Biochemist: The target is a Zn(2+)-responsive transcriptional regulator from Gammaproteobacteria, or possibly one domain of it: MQRIGELAGACGIKPDTLRFYEKNGLLNPVNRSPKGYRLYSEEDAQQLRFILRAKAMGFSLSDIRELLNIEASRSDWVCADVKGMVEAKVDELQTKIDEMIRLRDSLQTLADACCGGAESAIHCSILDTLETK

The starting binder is: QSATVERLSPFDYTITINFRGRDYTFPVTIKNPLIPVEDAVGWLAFKIDERYDNGEEDLISKIKFIESVLQ

Structural biologist: All the structures and binding effects here come from computation, not measurement.

Biochemist: Is the binder mutant P33W/D39I/G42Y/W43F predicted to bind more tightly than the start?

Structural biologist: No, far less tightly, with no reliable placement on the target. Among other changes, it removes D39's salt bridge to target K55 and hydrogen bond to the target's L61 backbone, but no single mutation can be blamed.

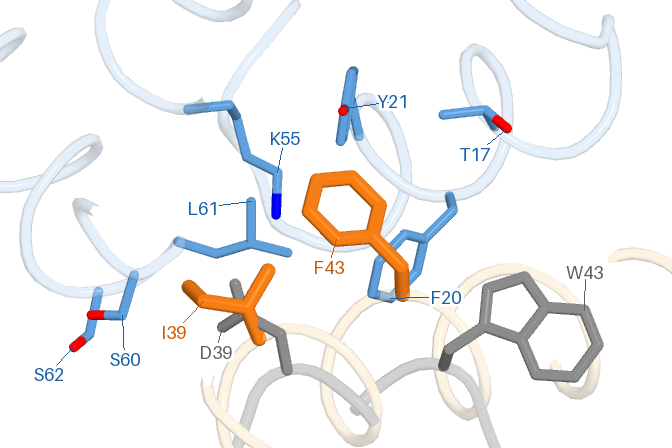
D39I and W43F overlaid on the earlier pose near target F20, K55 and L61, with old side chains gray, new ones orange and target residues blue. These views use one predicted model apiece and draw its polar contacts as dashes; only those that persist from model to model count as bonds in the text.

Biochemist: Is predicted binding gained or reduced with F11R/E50L/L70W/Q71Y?

Structural biologist: Greatly reduced, and the pose is uncertain. Originally F11 rests against target M100 and L103, E50 pairs with target R19, and L70 touches target F20. Putting a charge on that first greasy patch could be costly.

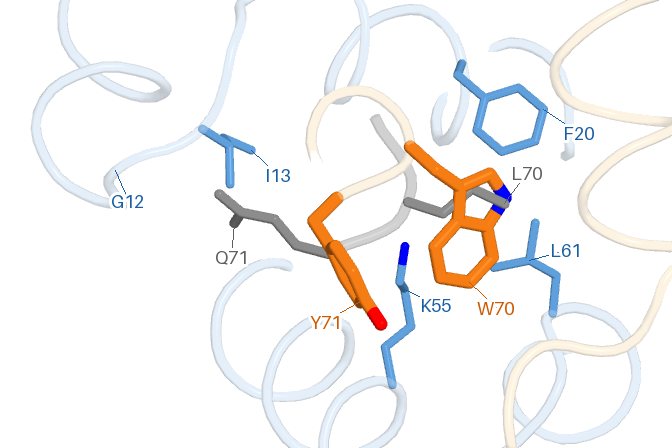
L70W and Q71Y near target I13, F20 and K55.

Biochemist: Is P10I/P36N predicted to be the better binder?

Structural biologist: No, predicted worse. I10 gains packing against target E99, but N36 only grazes target S60, where proline packed. The binder also loses contacts from F11, L34 and E38 to target M100, G58 and S60, respectively.

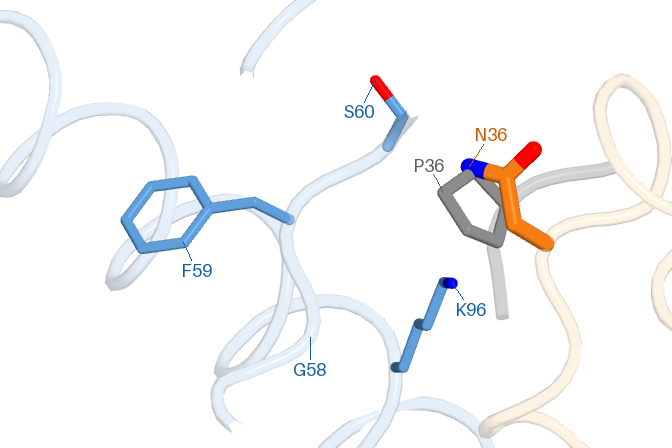
P36N near target G58, S60 and K96.

Biochemist: Does F11Y/I35L bind more tightly in the model?

Structural biologist: No, much less tightly, with no dependable pose. Tyrosine's hydroxyl may suit the nonpolar target M100 and L103 poorly, though changing I35, which only brushes target K96, could also matter.

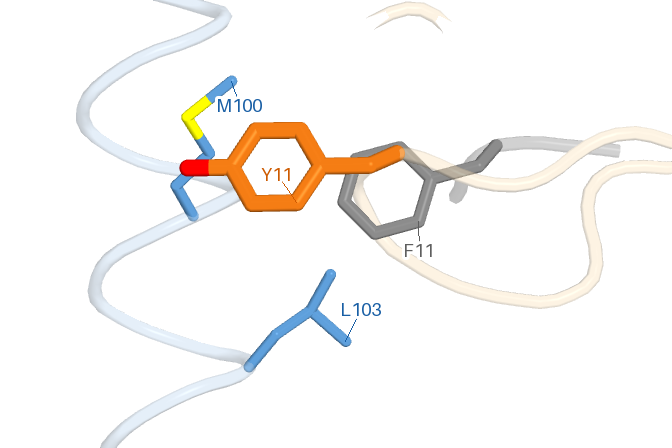
F11Y beside target M100 and L103.

Biochemist: Do we gain or lose predicted binding with F11Y/E38F/K47T/L70A?

Structural biologist: We lose a great deal, and the placement is doubtful. Phenylalanine cannot make E38's hydrogen bonds to target S60 and S62, threonine cannot make K47's salt bridge to target D16, and alanine offers target F20 less surface.

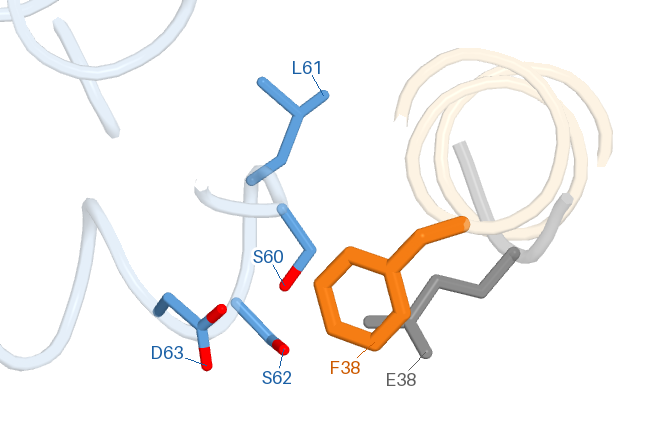
E38F overlaid on the earlier pose near target S60 and S62.

Biochemist: Is R7T/F11Y/D39I/K47E expected to be better?

Structural biologist: No, far worse, again without a trustworthy pose. It removes the charges behind salt bridges to target E99, K55 and D16, and E47 would probably repel D16. The starting binder remains the working design.

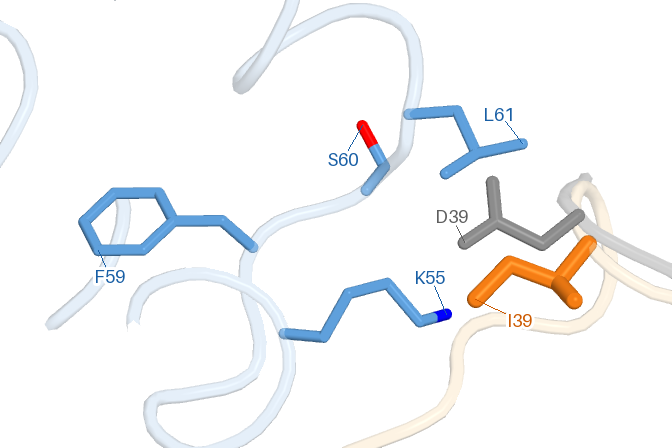
D39I overlaid on the earlier pose near target K55, S60 and L61.

Biochemist: Is G42L/D49E predicted to bind more tightly?

Structural biologist: Yes, more tightly, and it becomes the working design. In the binder's first helix, glycine hardly reaches target F20, whereas leucine packs against both F20 and L61. The longer E49 forms a salt bridge with target K23, which aspartate only skims. Either could help, despite V69 losing its backbone hydrogen bond to target T17.

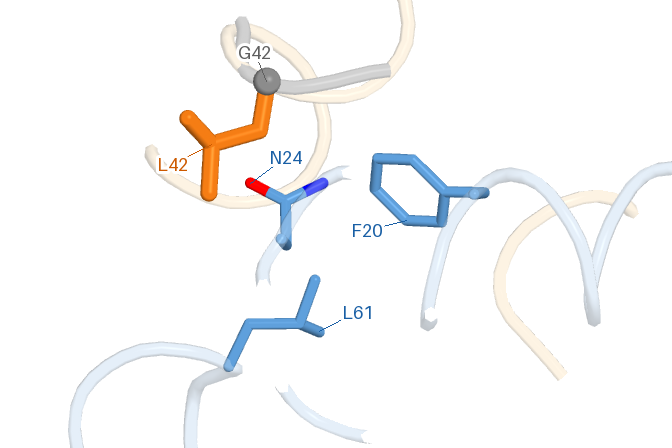
G42L near target F20, N24 and L61.

Biochemist: Is computed binding gained or reduced with L42I?

Structural biologist: Reduced. Isoleucine still contacts target F20 and L61, but the binder's F46 and E50 both lose target R19. Branching close to the backbone may shift how this helix sits.

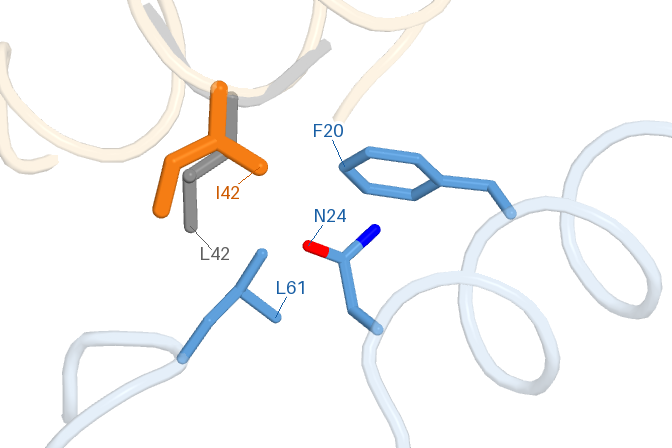
L42I near target F20, N24 and L61.

Biochemist: Is P36N alone predicted to improve on the working design?

Structural biologist: Yes, predicted better, so we keep it. This loop position still packs against target S60, and the amide adds hydrogen bonds to target K89 and the G58 backbone, which proline cannot donate to. That apparently outweighs D39 losing its salt bridge to target K55. P36N fared differently alongside P10I in the starting binder, so context seems to matter.

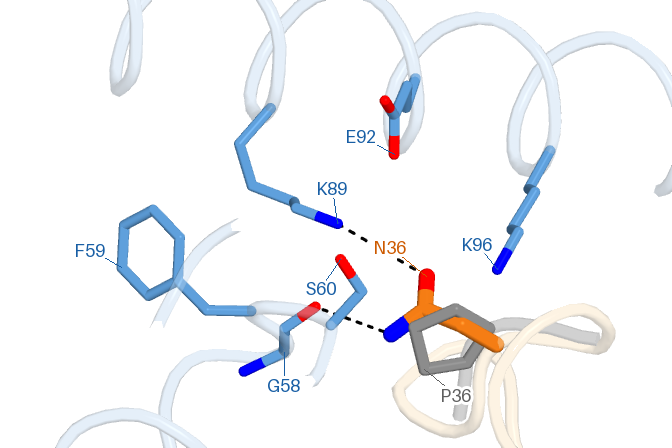
P36N near target G58, S60 and K89.

Biochemist: Should N36D/D39S bind more tightly?

Structural biologist: No, far less tightly by prediction. D36 loses both of asparagine's hydrogen bonds, and the short S39 loses the packing and hydrogen bond at target S60 and L61. E38 also lets go of target S60 and S62, suggesting these neighbors support one another.

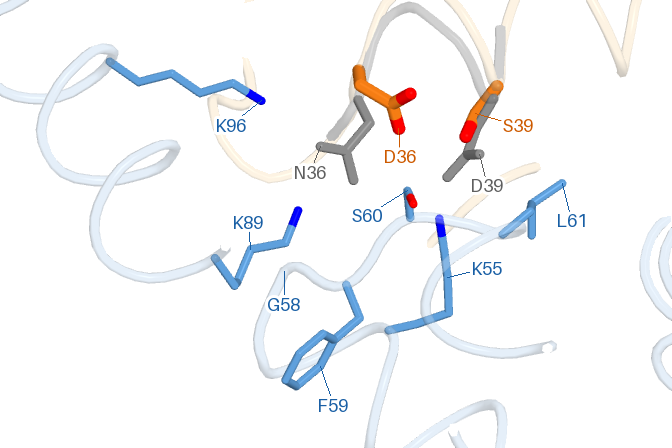
D39S and N36D near target G58, S60, L61 and K89.

Biochemist: Does F11M/L42N raise or lower predicted binding?

Structural biologist: It lowers it sharply. M11 loses phenylalanine's hold on target M100, and polar N42 keeps target F20 but loses L61. Contacts to target K55 and T17 return, but hydrogen bonds to K89 and S60 go. Losing two hydrophobic anchors is a plausible cause.

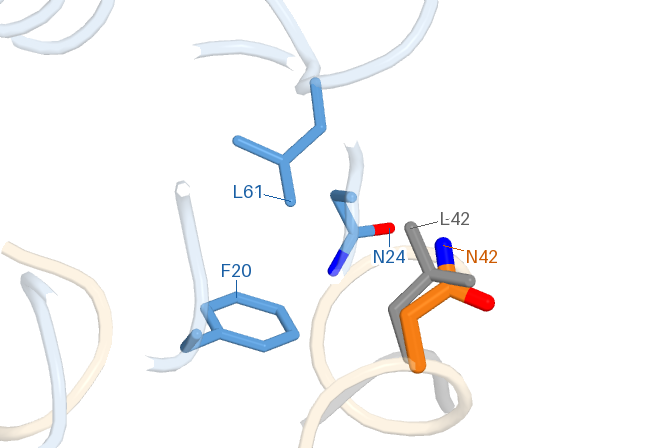
L42N near target F20, N24 and L61.

Biochemist: Is F11I/P33V/E38N/L42S the better binder in the predictions?

Structural biologist: No, far worse. V33 picks up target M100, but I11 and N38 have no stable target contacts, and S42 misses target L61. The binder's N36 loses its hydrogen bonds too. These shorter side chains probably lack the reach.

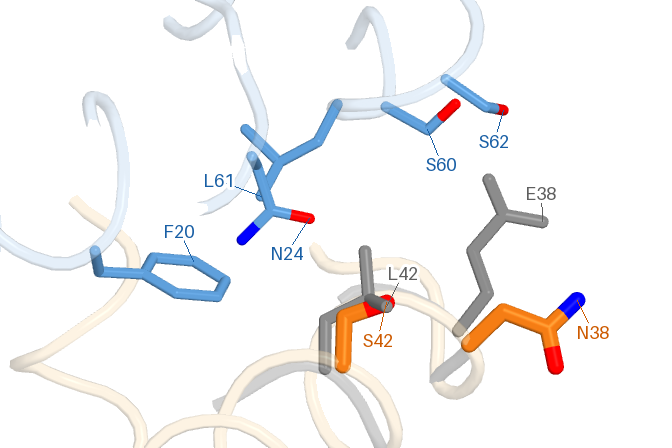
L42S and E38N near target F20, S60, L61 and S62.

Biochemist: Is P10I/L59K/I66K/V69A expected to bind more tightly?

Structural biologist: Yes, more tightly, and all four carry forward. Proline at 10 only grazes target M100, while isoleucine packs against target E99. Binder positions 59 and 66 make no lasting target contact before or after, 69 still just brushes target T17, and E50 loses its bridge to target R19. The contacts don't establish which mutation helps.

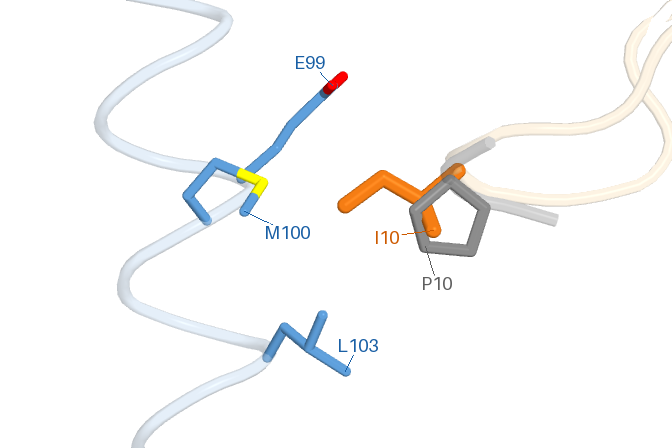
P10I near target E99, M100 and L103.

Biochemist: Is predicted binding gained or reduced with E38R/E50D?

Structural biologist: Greatly reduced. D50 restores the salt bridge to target R19, but R38 loses all of glutamate's contacts with target S60 and S62. Those serines likely favor a hydrogen-bond acceptor, and arginine is a donor.

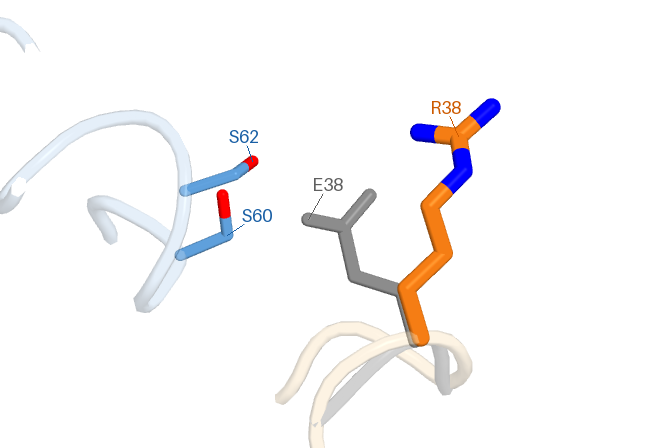
E38R near target S60 and S62.

Biochemist: Is R7V/I10F/K47R/E49T predicted to be better?

Structural biologist: No, far worse. F10 spreads over target E99, M100 and L103, but neighboring F11 loses M100, so the rings may compete. R47 keeps the bridge to target D16 and E50 regains target R19, while V7 and T49 give up bridges to target E99 and K23.

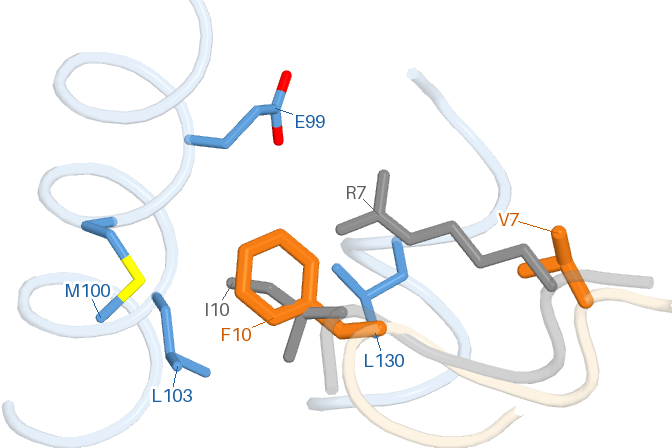
I10F and R7V near target E99, M100 and L103.

Biochemist: Does I10P/N36H bind more tightly in the model?

Structural biologist: No, about as tightly, so the working design stays. Proline gives up most of the contact with target E99. Histidine keeps the hydrogen bond to target G58 and the packing on S60, which is all N36 does by now, its bond to target K89 having lapsed.

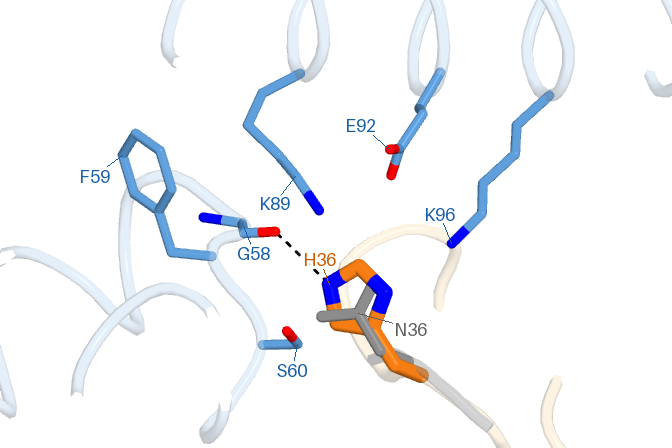
N36H near target G58, S60 and K89.

Biochemist: Is computed binding gained or reduced with L42Y?

Structural biologist: Reduced. Tyrosine touches target F20, N24 and L61, just as leucine now does, so the contacts don't explain it. Its bulky ring may simply fit less well.

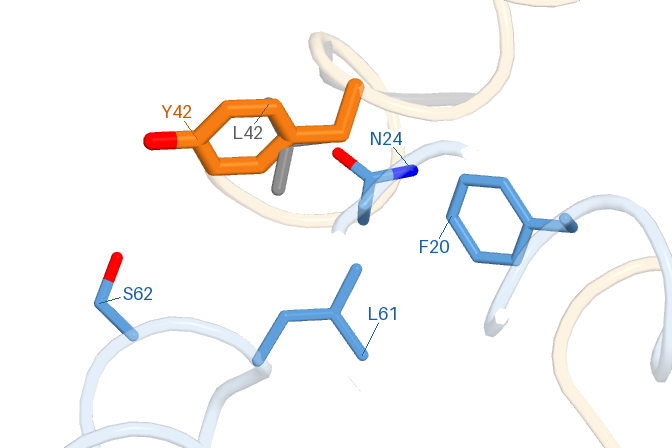
L42Y near target F20, N24 and L61.

Biochemist: Which design is best overall?

Structural biologist: The one carrying P10I/P36N/G42L/D49E/L59K/I66K/V69A. It is predicted to bind far better than the start, with a confidently modelled interface. Its sequence is: QSATVERLSIFDYTITINFRGRDYTFPVTIKNPLINVEDAVLWLAFKIEERYDNGEEDKISKIKFKESALQ

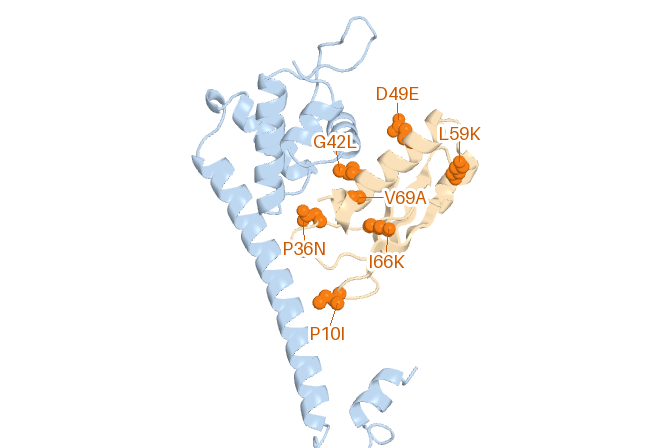
The final complex, with the target pale blue, the binder pale orange and side chains that differ from the start as orange spheres.

Biochemist: What does this target want from a binder?

Structural biologist: The predictions favor hydrophobic cover for target F20 and L61, supplied by the binder's L42, with W43, F46 and L70 also on F20. Position 42 appears to need both greasiness and the right shape, as leucine beats isoleucine and tyrosine. A second patch, target M100 and L103, takes the binder's F11. Every mutant replacing F11 does far worse, though each has other mutations too.

Around the target's G58 to S62 stretch, they favor precise polar partners: a donor such as asparagine or histidine at binder position 36, glutamate at 38 and aspartate at 39. Complementary charges complete the interface, with binder R7, K47 and E49 meeting target E99, D16 and K23. The bridges to target K55 and R19 appear dispensable, since improved designs lose them.

The predictions argue against small or polar residues at the hydrophobic anchors, shortening or reversing the charge of the acids at 38 and 39, and trading an established set of contacts for a new one. Most of those warnings rest on combined mutations, so they are less certain than the preference for leucine at 42.